Student: The site on bleomycin resistance protein mixes acidic side chains with small hydrophobic patches and backbone groups, spread over helices, strands and loops. How can one small protein suit both the charged and the greasy parts?

The target sequence is: MLTGQHGGVSFNHSPALVPELLVTDIATSIEFWCGLCGFDIAYQRADEGFAYLTREHAHVMLEQAGIGRNWITAPLERPLGRGINFQITVTELDPILASLETANHALFMPPETKWYRVGDEETGVRQFLVTDPDGYLIRFQESLGRRRGSGPPRPTHPGRS

The starting minibinder, of 82 residues, is: MTREYTLRSGIRVRASFYDNLYVIAHHSNGLRVFMNQRQVIYFDKNGKILAVERVDVRSAEEQERYARIIAERAVELDRAAQ

Predicted starting complex, target first:
Amino acid sequence: MLTGQHGGVSFNHSPALVPELLVTDIATSIEFWCGLCGFDIAYQRADEGFAYLTREHAHVMLEQAGIGRNWITAPLERPLGRGINFQITVTELDPILASLETANHALFMPPETKWYRVGDEETGVRQFLVTDPDGYLIRFQESLGRRRGSGPPRPTHPGRS
Amino acid sequence: MTREYTLRSGIRVRASFYDNLYVIAHHSNGLRVFMNQRQVIYFDKNGKILAVERVDVRSAEEQERYARIIAERAVELDRAAQ
Repeated sequence: MLTGQHGGVSFNHSPALVPELLVTDIATSIEFWCGLCGFDIAYQRADEGFAYLTREHAHVMLEQAGIGRNWITAPLERPLGRGINFQITVTELDPILASLETANHALFMPPETKWYRVGDEETGVRQFLVTDPDGYLIRFQESLGRRRGSGPPRPTHPGRS
Repeated sequence: MTREYTLRSGIRVRASFYDNLYVIAHHSNGLRVFMNQRQVIYFDKNGKILAVERVDVRSAEEQERYARIIAERAVELDRAAQ
């Protein structure tokens, strides 16, 4: 059961770093993250206002301020998460873009394609930026694979799935 | 697309339907429910999760049918938690 997951995304093999976002209204956040962005609740602790979300290899925790124990370093002001963005790689952007459009949820930055130099190759991504209801900035990326840069031909590497 | 229901309890519900077979329902008494193809998540009026249940929504027809069902179930879950 747990052995079929590529990249170690089972609960027994959770990523070493999982961001926990303090949110003002967890129901509104779950509408965005799960409804519009395609995350699922893997588990939750309702009495603490807490939900653990997953999508593909991405893991995000949400915790509502004012219900359980909150570790707050300074008074919170919107937009939350200033100076951070979360890069989240997904298989396809278009379902998320379609949901956001239907909901009239504005993007922070429209979709763009970027090719980055990595050794002798270029790796391509299609990406857009959007803020969640509290202002947390997300950069959703879709891999476009690799292509030859300026060197001799090299074997294609398996992408992520 | 949006639909409005009046539940057996008299509570009114506004349900919004999305292209990814996703539904968000807002009850007049403050309950919220959302459903995607795999899960339904029920909230009480204070935003606390009442339940997370599995579903298998395969079509827009099923989505519409389930929307009514989950709207009524939200009221049942809320009453049971009181």

Tutor: Covering nonpolar surface generally pays, while a polar group taken out of water needs a new partner. Every structure and binding outcome here is a prediction, with no experimental measurement behind it.

Student: Binder Arg38, in a loop, lies against target Asp40 and forms a salt bridge with it. If we introduce p.Arg38His, should we expect the binder to improve?

Tutor: No, expect a decline. The mutant cannot be placed reliably on the target. Histidine is shorter than arginine and mostly uncharged, so it probably cannot replace that salt bridge. The starting design remains the parent sequence, the best so far, on which the next edit is made.

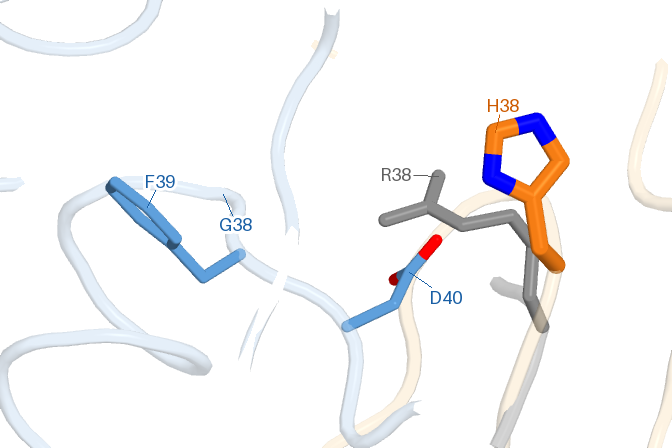
Close-up of p.Arg38His, with the old side chain gray, the new one orange, and target Gly38, Phe39 and Asp40 blue. Each close-up shows one of several predicted models, with close polar atoms joined by dashes; the description keeps to bonds found in a majority of the models.

Student: Binder Phe34, on strand 4, rests on target Ile30. Weaker or stronger with p.Phe34Val?

Tutor: Much stronger, by prediction. Val34 sits against target Glu31 and Cys34. Elsewhere, binder His26 meets target Glu31, binder Asn36 hydrogen-bonds to the backbone of target Phe39, and binder Lys48 reaches target Asp47. A smaller side chain plausibly lets the sheet settle closer to the target helix. This edit joins the parent sequence.

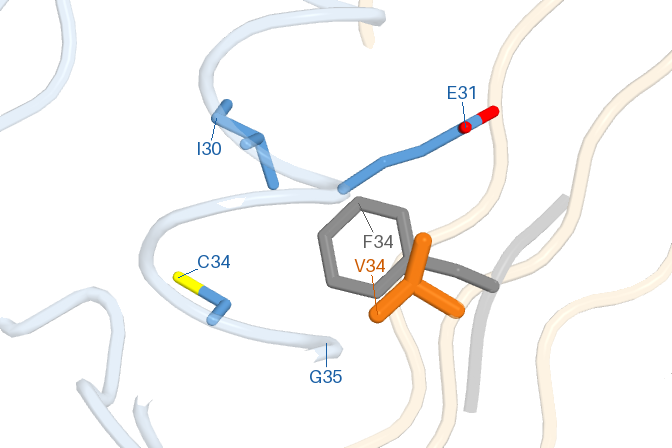
The p.Phe34Val edit beside target Ile30, Glu31, Cys34 and Gly35.

Student: Binder Val52, on strand 6, touches target Ile41. Were the binder to carry p.Val52Ser, how would it fare against the parent sequence?

Tutor: Likely far worse. Ser52 hydrogen-bonds to target Gln44, and the binder shifts position. Binder Tyr18 leaves target Ser99 and Thr102 for Glu31 and Gly35, and binder Asn20 loses its hydrogen bond to target Ser99. The cost may lie in that rearrangement more than in the lost valine contact. Valine stays.

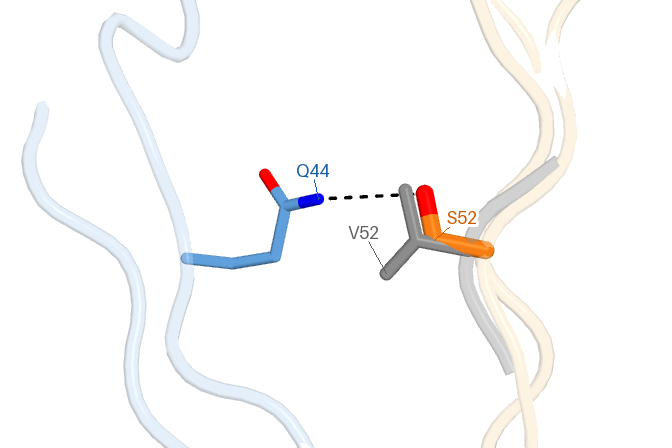
The p.Val52Ser edit near target Gln44, with the old binder laid onto the new pose.

Student: Binder Phe43, on strand 5, covers target Ala27 and Ile30. Where does p.Phe43Arg belong: stronger binder, weaker binder or no change?

Tutor: A much weaker binder is predicted, with no dependable binding arrangement. Arginine brings a charge to a nonpolar patch, where shedding its water would probably be costly. The edit is dropped.

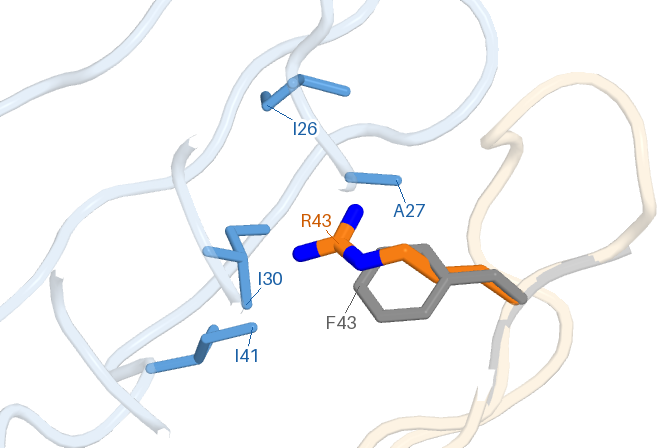
The p.Phe43Arg mutant laid onto the earlier pose, by target Ile26, Ala27, Ile30 and Ile41.

Student: And p.Phe43Tyr, at that same contact with target Ala27 and Ile30? Should we expect improvement?

Tutor: No, expect a steep decline. Again the placement is uncertain, so there are no new contacts to read. Tyrosine adds only a hydroxyl, which suggests that this spot tolerates extra polarity or length poorly. The parent sequence keeps Phe43.

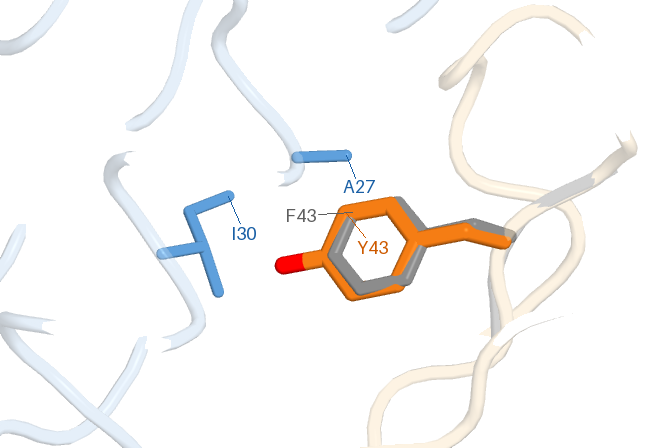
The p.Phe43Tyr mutant laid onto the earlier pose, by target Ala27 and Ile30.

Student: Binder Val34 nestles against target Glu31 and Cys34. Is the binder weaker or stronger with p.Val34Tyr?

Tutor: Far weaker in the prediction, and no trustworthy complex emerges. Both aromatic residues tried here trail valine, so bulk is the likely problem: a ring may hold the sheet away from the helix. Val34 remains.

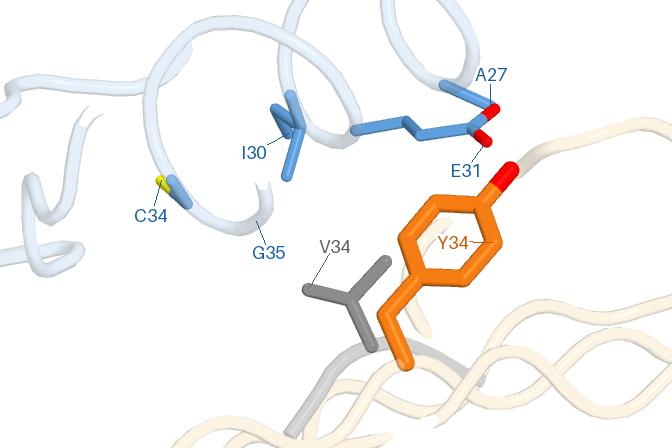
The p.Val34Tyr edit with target Ala27, Ile30, Glu31, Cys34 and Gly35.

Student: Binder His26, on strand 3, leans on target Glu31 and hydrogen-bonds to it. How would p.His26Glu fare relative to the parent sequence?

Tutor: Likely much worse. Glu26 finds no lasting partner. Binder Ile24 loses target Gly35 and Leu36, and binder Arg32 loses its salt bridge to target Asp25. Binder Tyr18 gains target Ala103, and binder Asn20 bonds to the backbone of target Pro95, but these do not compensate. Presumably the new carboxylate repels target Glu31, so histidine is kept.

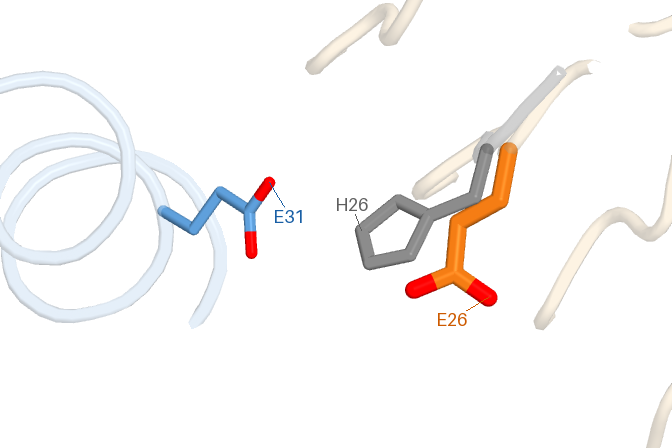
The p.His26Glu edit next to target Glu31.

Student: Binder Arg32, on strand 4, forms salt bridges with target Asp25 and Glu31, hydrogen-bonds to Thr28 and touches Ala27. Does p.Arg32Lys sort as stronger, weaker or unchanged?

Tutor: Weaker, as computed. Lys32 only grazes target Thr28 and Glu31. Positive charge alone seems insufficient: arginine's broad guanidinium group can engage several partners at once, which lysine's single amine does less well. Arg32 stays.

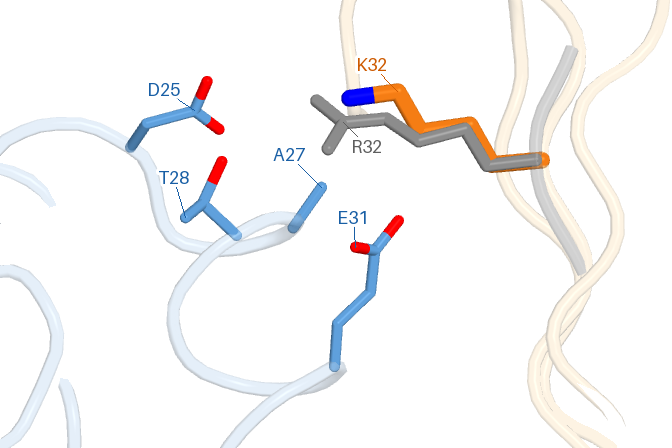
The p.Arg32Lys edit among target Asp25, Ala27, Thr28 and Glu31.

Student: Binder Ile70, in helix 1, has no consistent contact with the target. If we introduce p.Ile70Leu, should the binder improve?

Tutor: No, expect no meaningful change. Leu70 also stays off the target, although binder Ile41 loses its contact with target Ile30. Swapping similar hydrophobic residues away from the interface probably disturbs little. The edit is not carried forward.

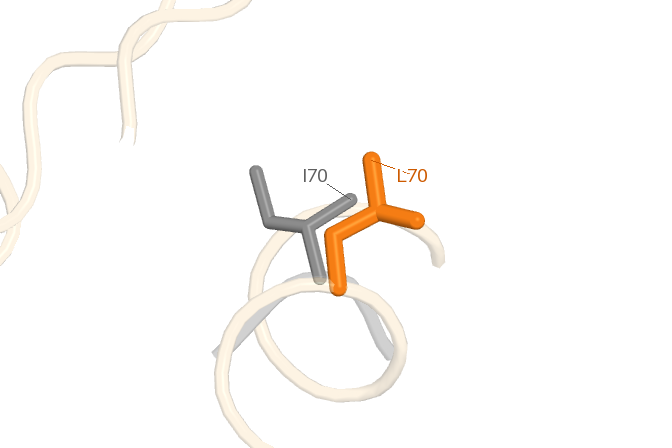
The p.Ile70Leu edit, with no target residue close enough to draw.

Student: Binder Asp19, in a loop, likewise holds no regular contact with the target. Weaker or stronger with p.Asp19Pro?

Tutor: Stronger is the prediction. Pro19 lies against target Ala98 and Ser99. Binder Tyr18 gains target Ala103, and binder Asn20 gains target Pro95 while losing its hydrogen bond to Ser99. Proline may stiffen the loop while offering this helix a nonpolar surface, and removing a charge could help too. The parent sequence now carries Val34 and Pro19.

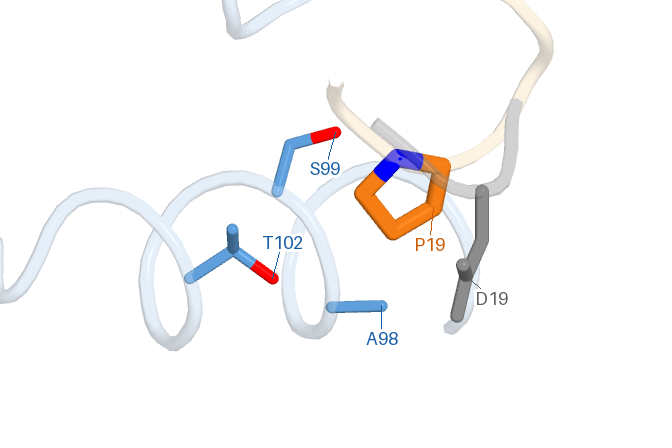
The p.Asp19Pro edit beside target Ala98, Ser99 and Thr102.

Student: Binder Gln39, on strand 5, touches target Asp40 and Ile41 and hydrogen-bonds to the latter's backbone. How would a binder carrying p.Gln39Ala compare?

Tutor: Likely far worse than the parent sequence. Ala39 keeps no stable hold on the target, and binder Ile41 and Ile49 both lose target Ile30. Glutamine appears to fasten the binder to the target strand, helping its hydrophobic neighbours stay seated. It is retained.

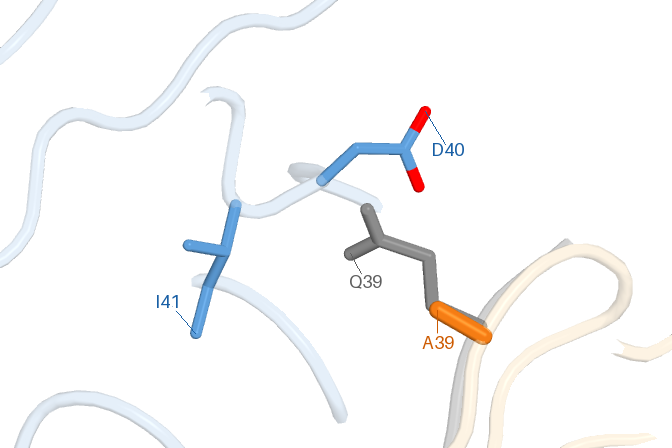
The p.Gln39Ala edit by target Asp40 and Ile41.

Student: Binder Phe43 still covers target Ala27 and Ile30. Which bin takes p.Phe43Leu: stronger, weaker or no change?

Tutor: No change is predicted. Leu43 touches the same residues, though binder Pro19 loses target Ser99. Taken with arginine and tyrosine, this suggests that the position needs a nonpolar side chain that fits, with aromaticity optional. The parent sequence stays as it is.

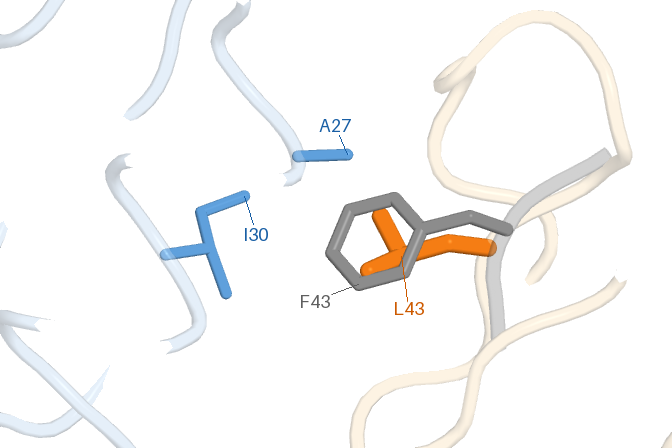
The p.Phe43Leu edit against target Ala27 and Ile30.

Student: Binder Tyr22, on strand 3, lies over target Gly35 and Gly38. Should we expect p.Tyr22Ala to improve the binder?

Tutor: Yes, improvement is expected. Ala22 still touches target Gly35, although binder Ile24 no longer does. Binder Asn20 now hydrogen-bonds to the backbone of target Gly35 and Leu36, and binder Pro19 reaches target Thr102. Removing the ring probably lets the neighbouring loop approach the target backbone. Ala22 joins Val34 and Pro19 in the parent sequence.

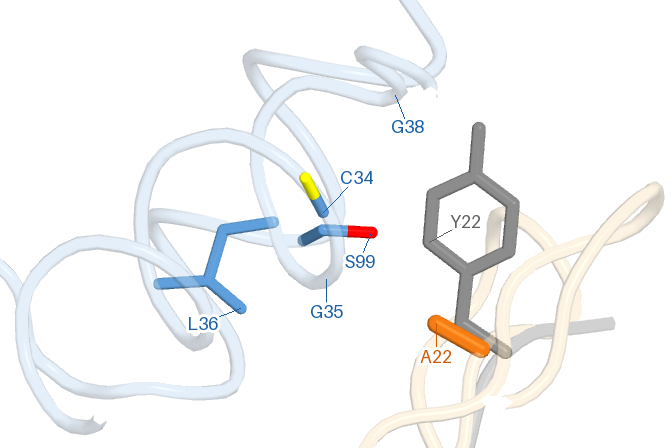
The p.Tyr22Ala edit with target Cys34, Gly35, Leu36, Gly38 and Ser99.

Student: In this parent sequence, binder Val52 again touches target Ile41. Weaker or stronger with p.Val52Ser now?

Tutor: Neither, by prediction. Ser52 has no persistent partner, and binder Ile41 loses target Ile30 and Cys34. The same edit is very costly in the earlier background, where the binder shifts. Perhaps Pro19 and Ala22 help hold it in place, though these mutants cannot separate their roles. Val52 is kept.

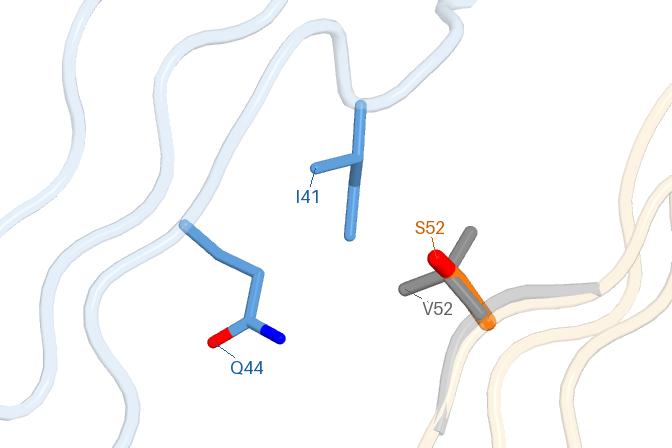
The p.Val52Ser edit near target Ile41 and Gln44.

Student: Binder Phe17, on strand 2, only brushes target Thr102. Were the binder to carry p.Phe17Thr, how would it fare?

Tutor: Likely on par with the parent sequence. Thr17 makes the same glancing contact, and binder Ile24 picks up target Leu36. The position seems too peripheral for the ring to matter much, and the edit is left out.

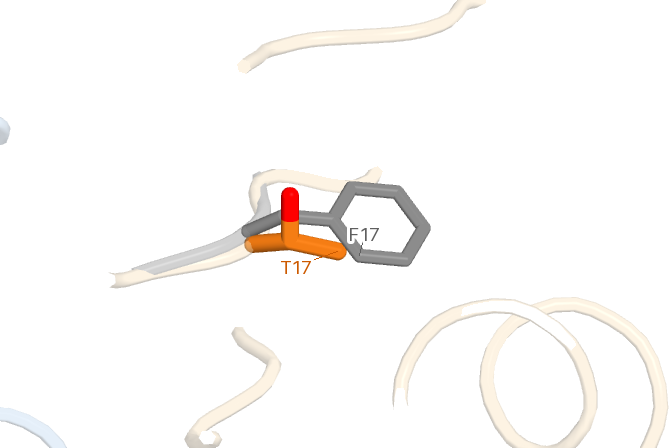
The p.Phe17Thr edit, with no target residue near enough to be drawn.

Student: With Ala22 in place, binder Phe43 continues to rest on target Ala27 and Ile30. How does p.Phe43Leu sort here: stronger, weaker or no change?

Tutor: No change in predicted binding. Leu43 keeps only target Ala27, while binder Val34 gains target Ile30, which may make up the difference. Phe43 remains.

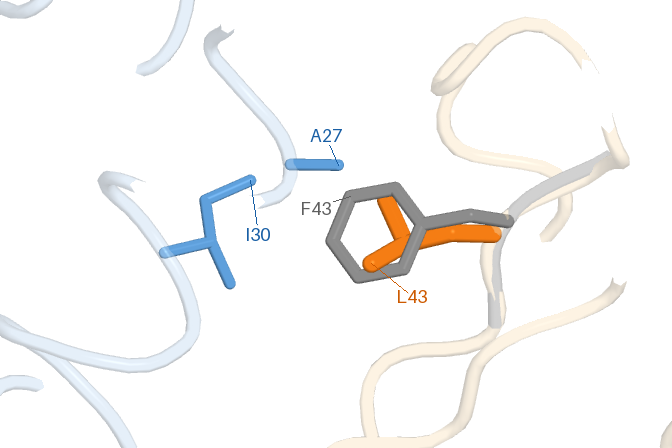
The p.Phe43Leu edit alongside target Ala27 and Ile30.

Student: Which design comes out best overall?

Tutor: The one carrying p.Asp19Pro, p.Tyr22Ala and p.Phe34Val. It is predicted to bind far better than the start, and its interface is modelled with confidence.

Its sequence is: MTREYTLRSGIRVRASFYPNLAVIAHHSNGLRVVMNQRQVIYFDKNGKILAVERVDVRSAEEQERYARIIAERAVELDRAAQ

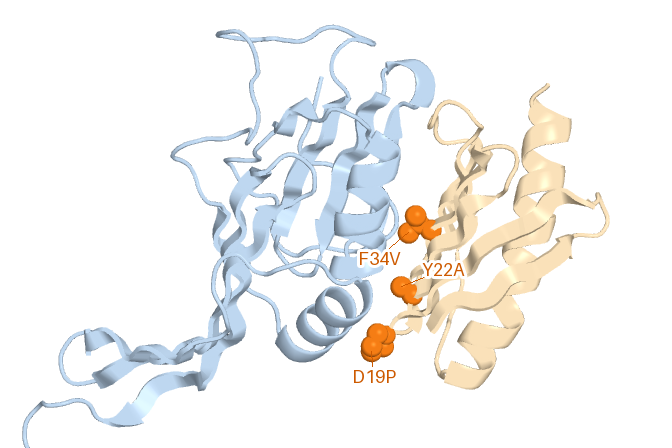
The whole final complex, with the target pale blue, the binder pale orange and the side chains that differ from the start as orange spheres.

Student: So what does this target want from a binder?

Tutor: The predictions favor compact side chains where the binder's sheet meets the target helix around Glu31 to Gly35: valine at binder position 34 and alanine at 22. They also favor proline at binder position 19, against the helix bearing target Ala98 and Ser99. Binder position 43 needs a nonpolar side chain over target Ala27 and Ile30, with phenylalanine and leucine about equal.

Around these, the predictions favor specific polar partners: binder Arg32 for target Asp25 and Glu31, binder His26 for target Glu31, binder Arg38 for target Asp40, and binder Gln39 for the backbone of target Ile41. Binder Tyr18, Asn20, Asn36, Ile41 and Ile49 also line the modelled interface, but no mutant tests them directly.

On the binder, the predictions argue against aromatic bulk at 22 or 34, arginine or tyrosine at 43, an acid at 26, and shortening the side chains at 32, 38 or 39. Positions 17 and 70 tolerate the edits tried, while the cost of serine at 52 depends on the rest of the sequence.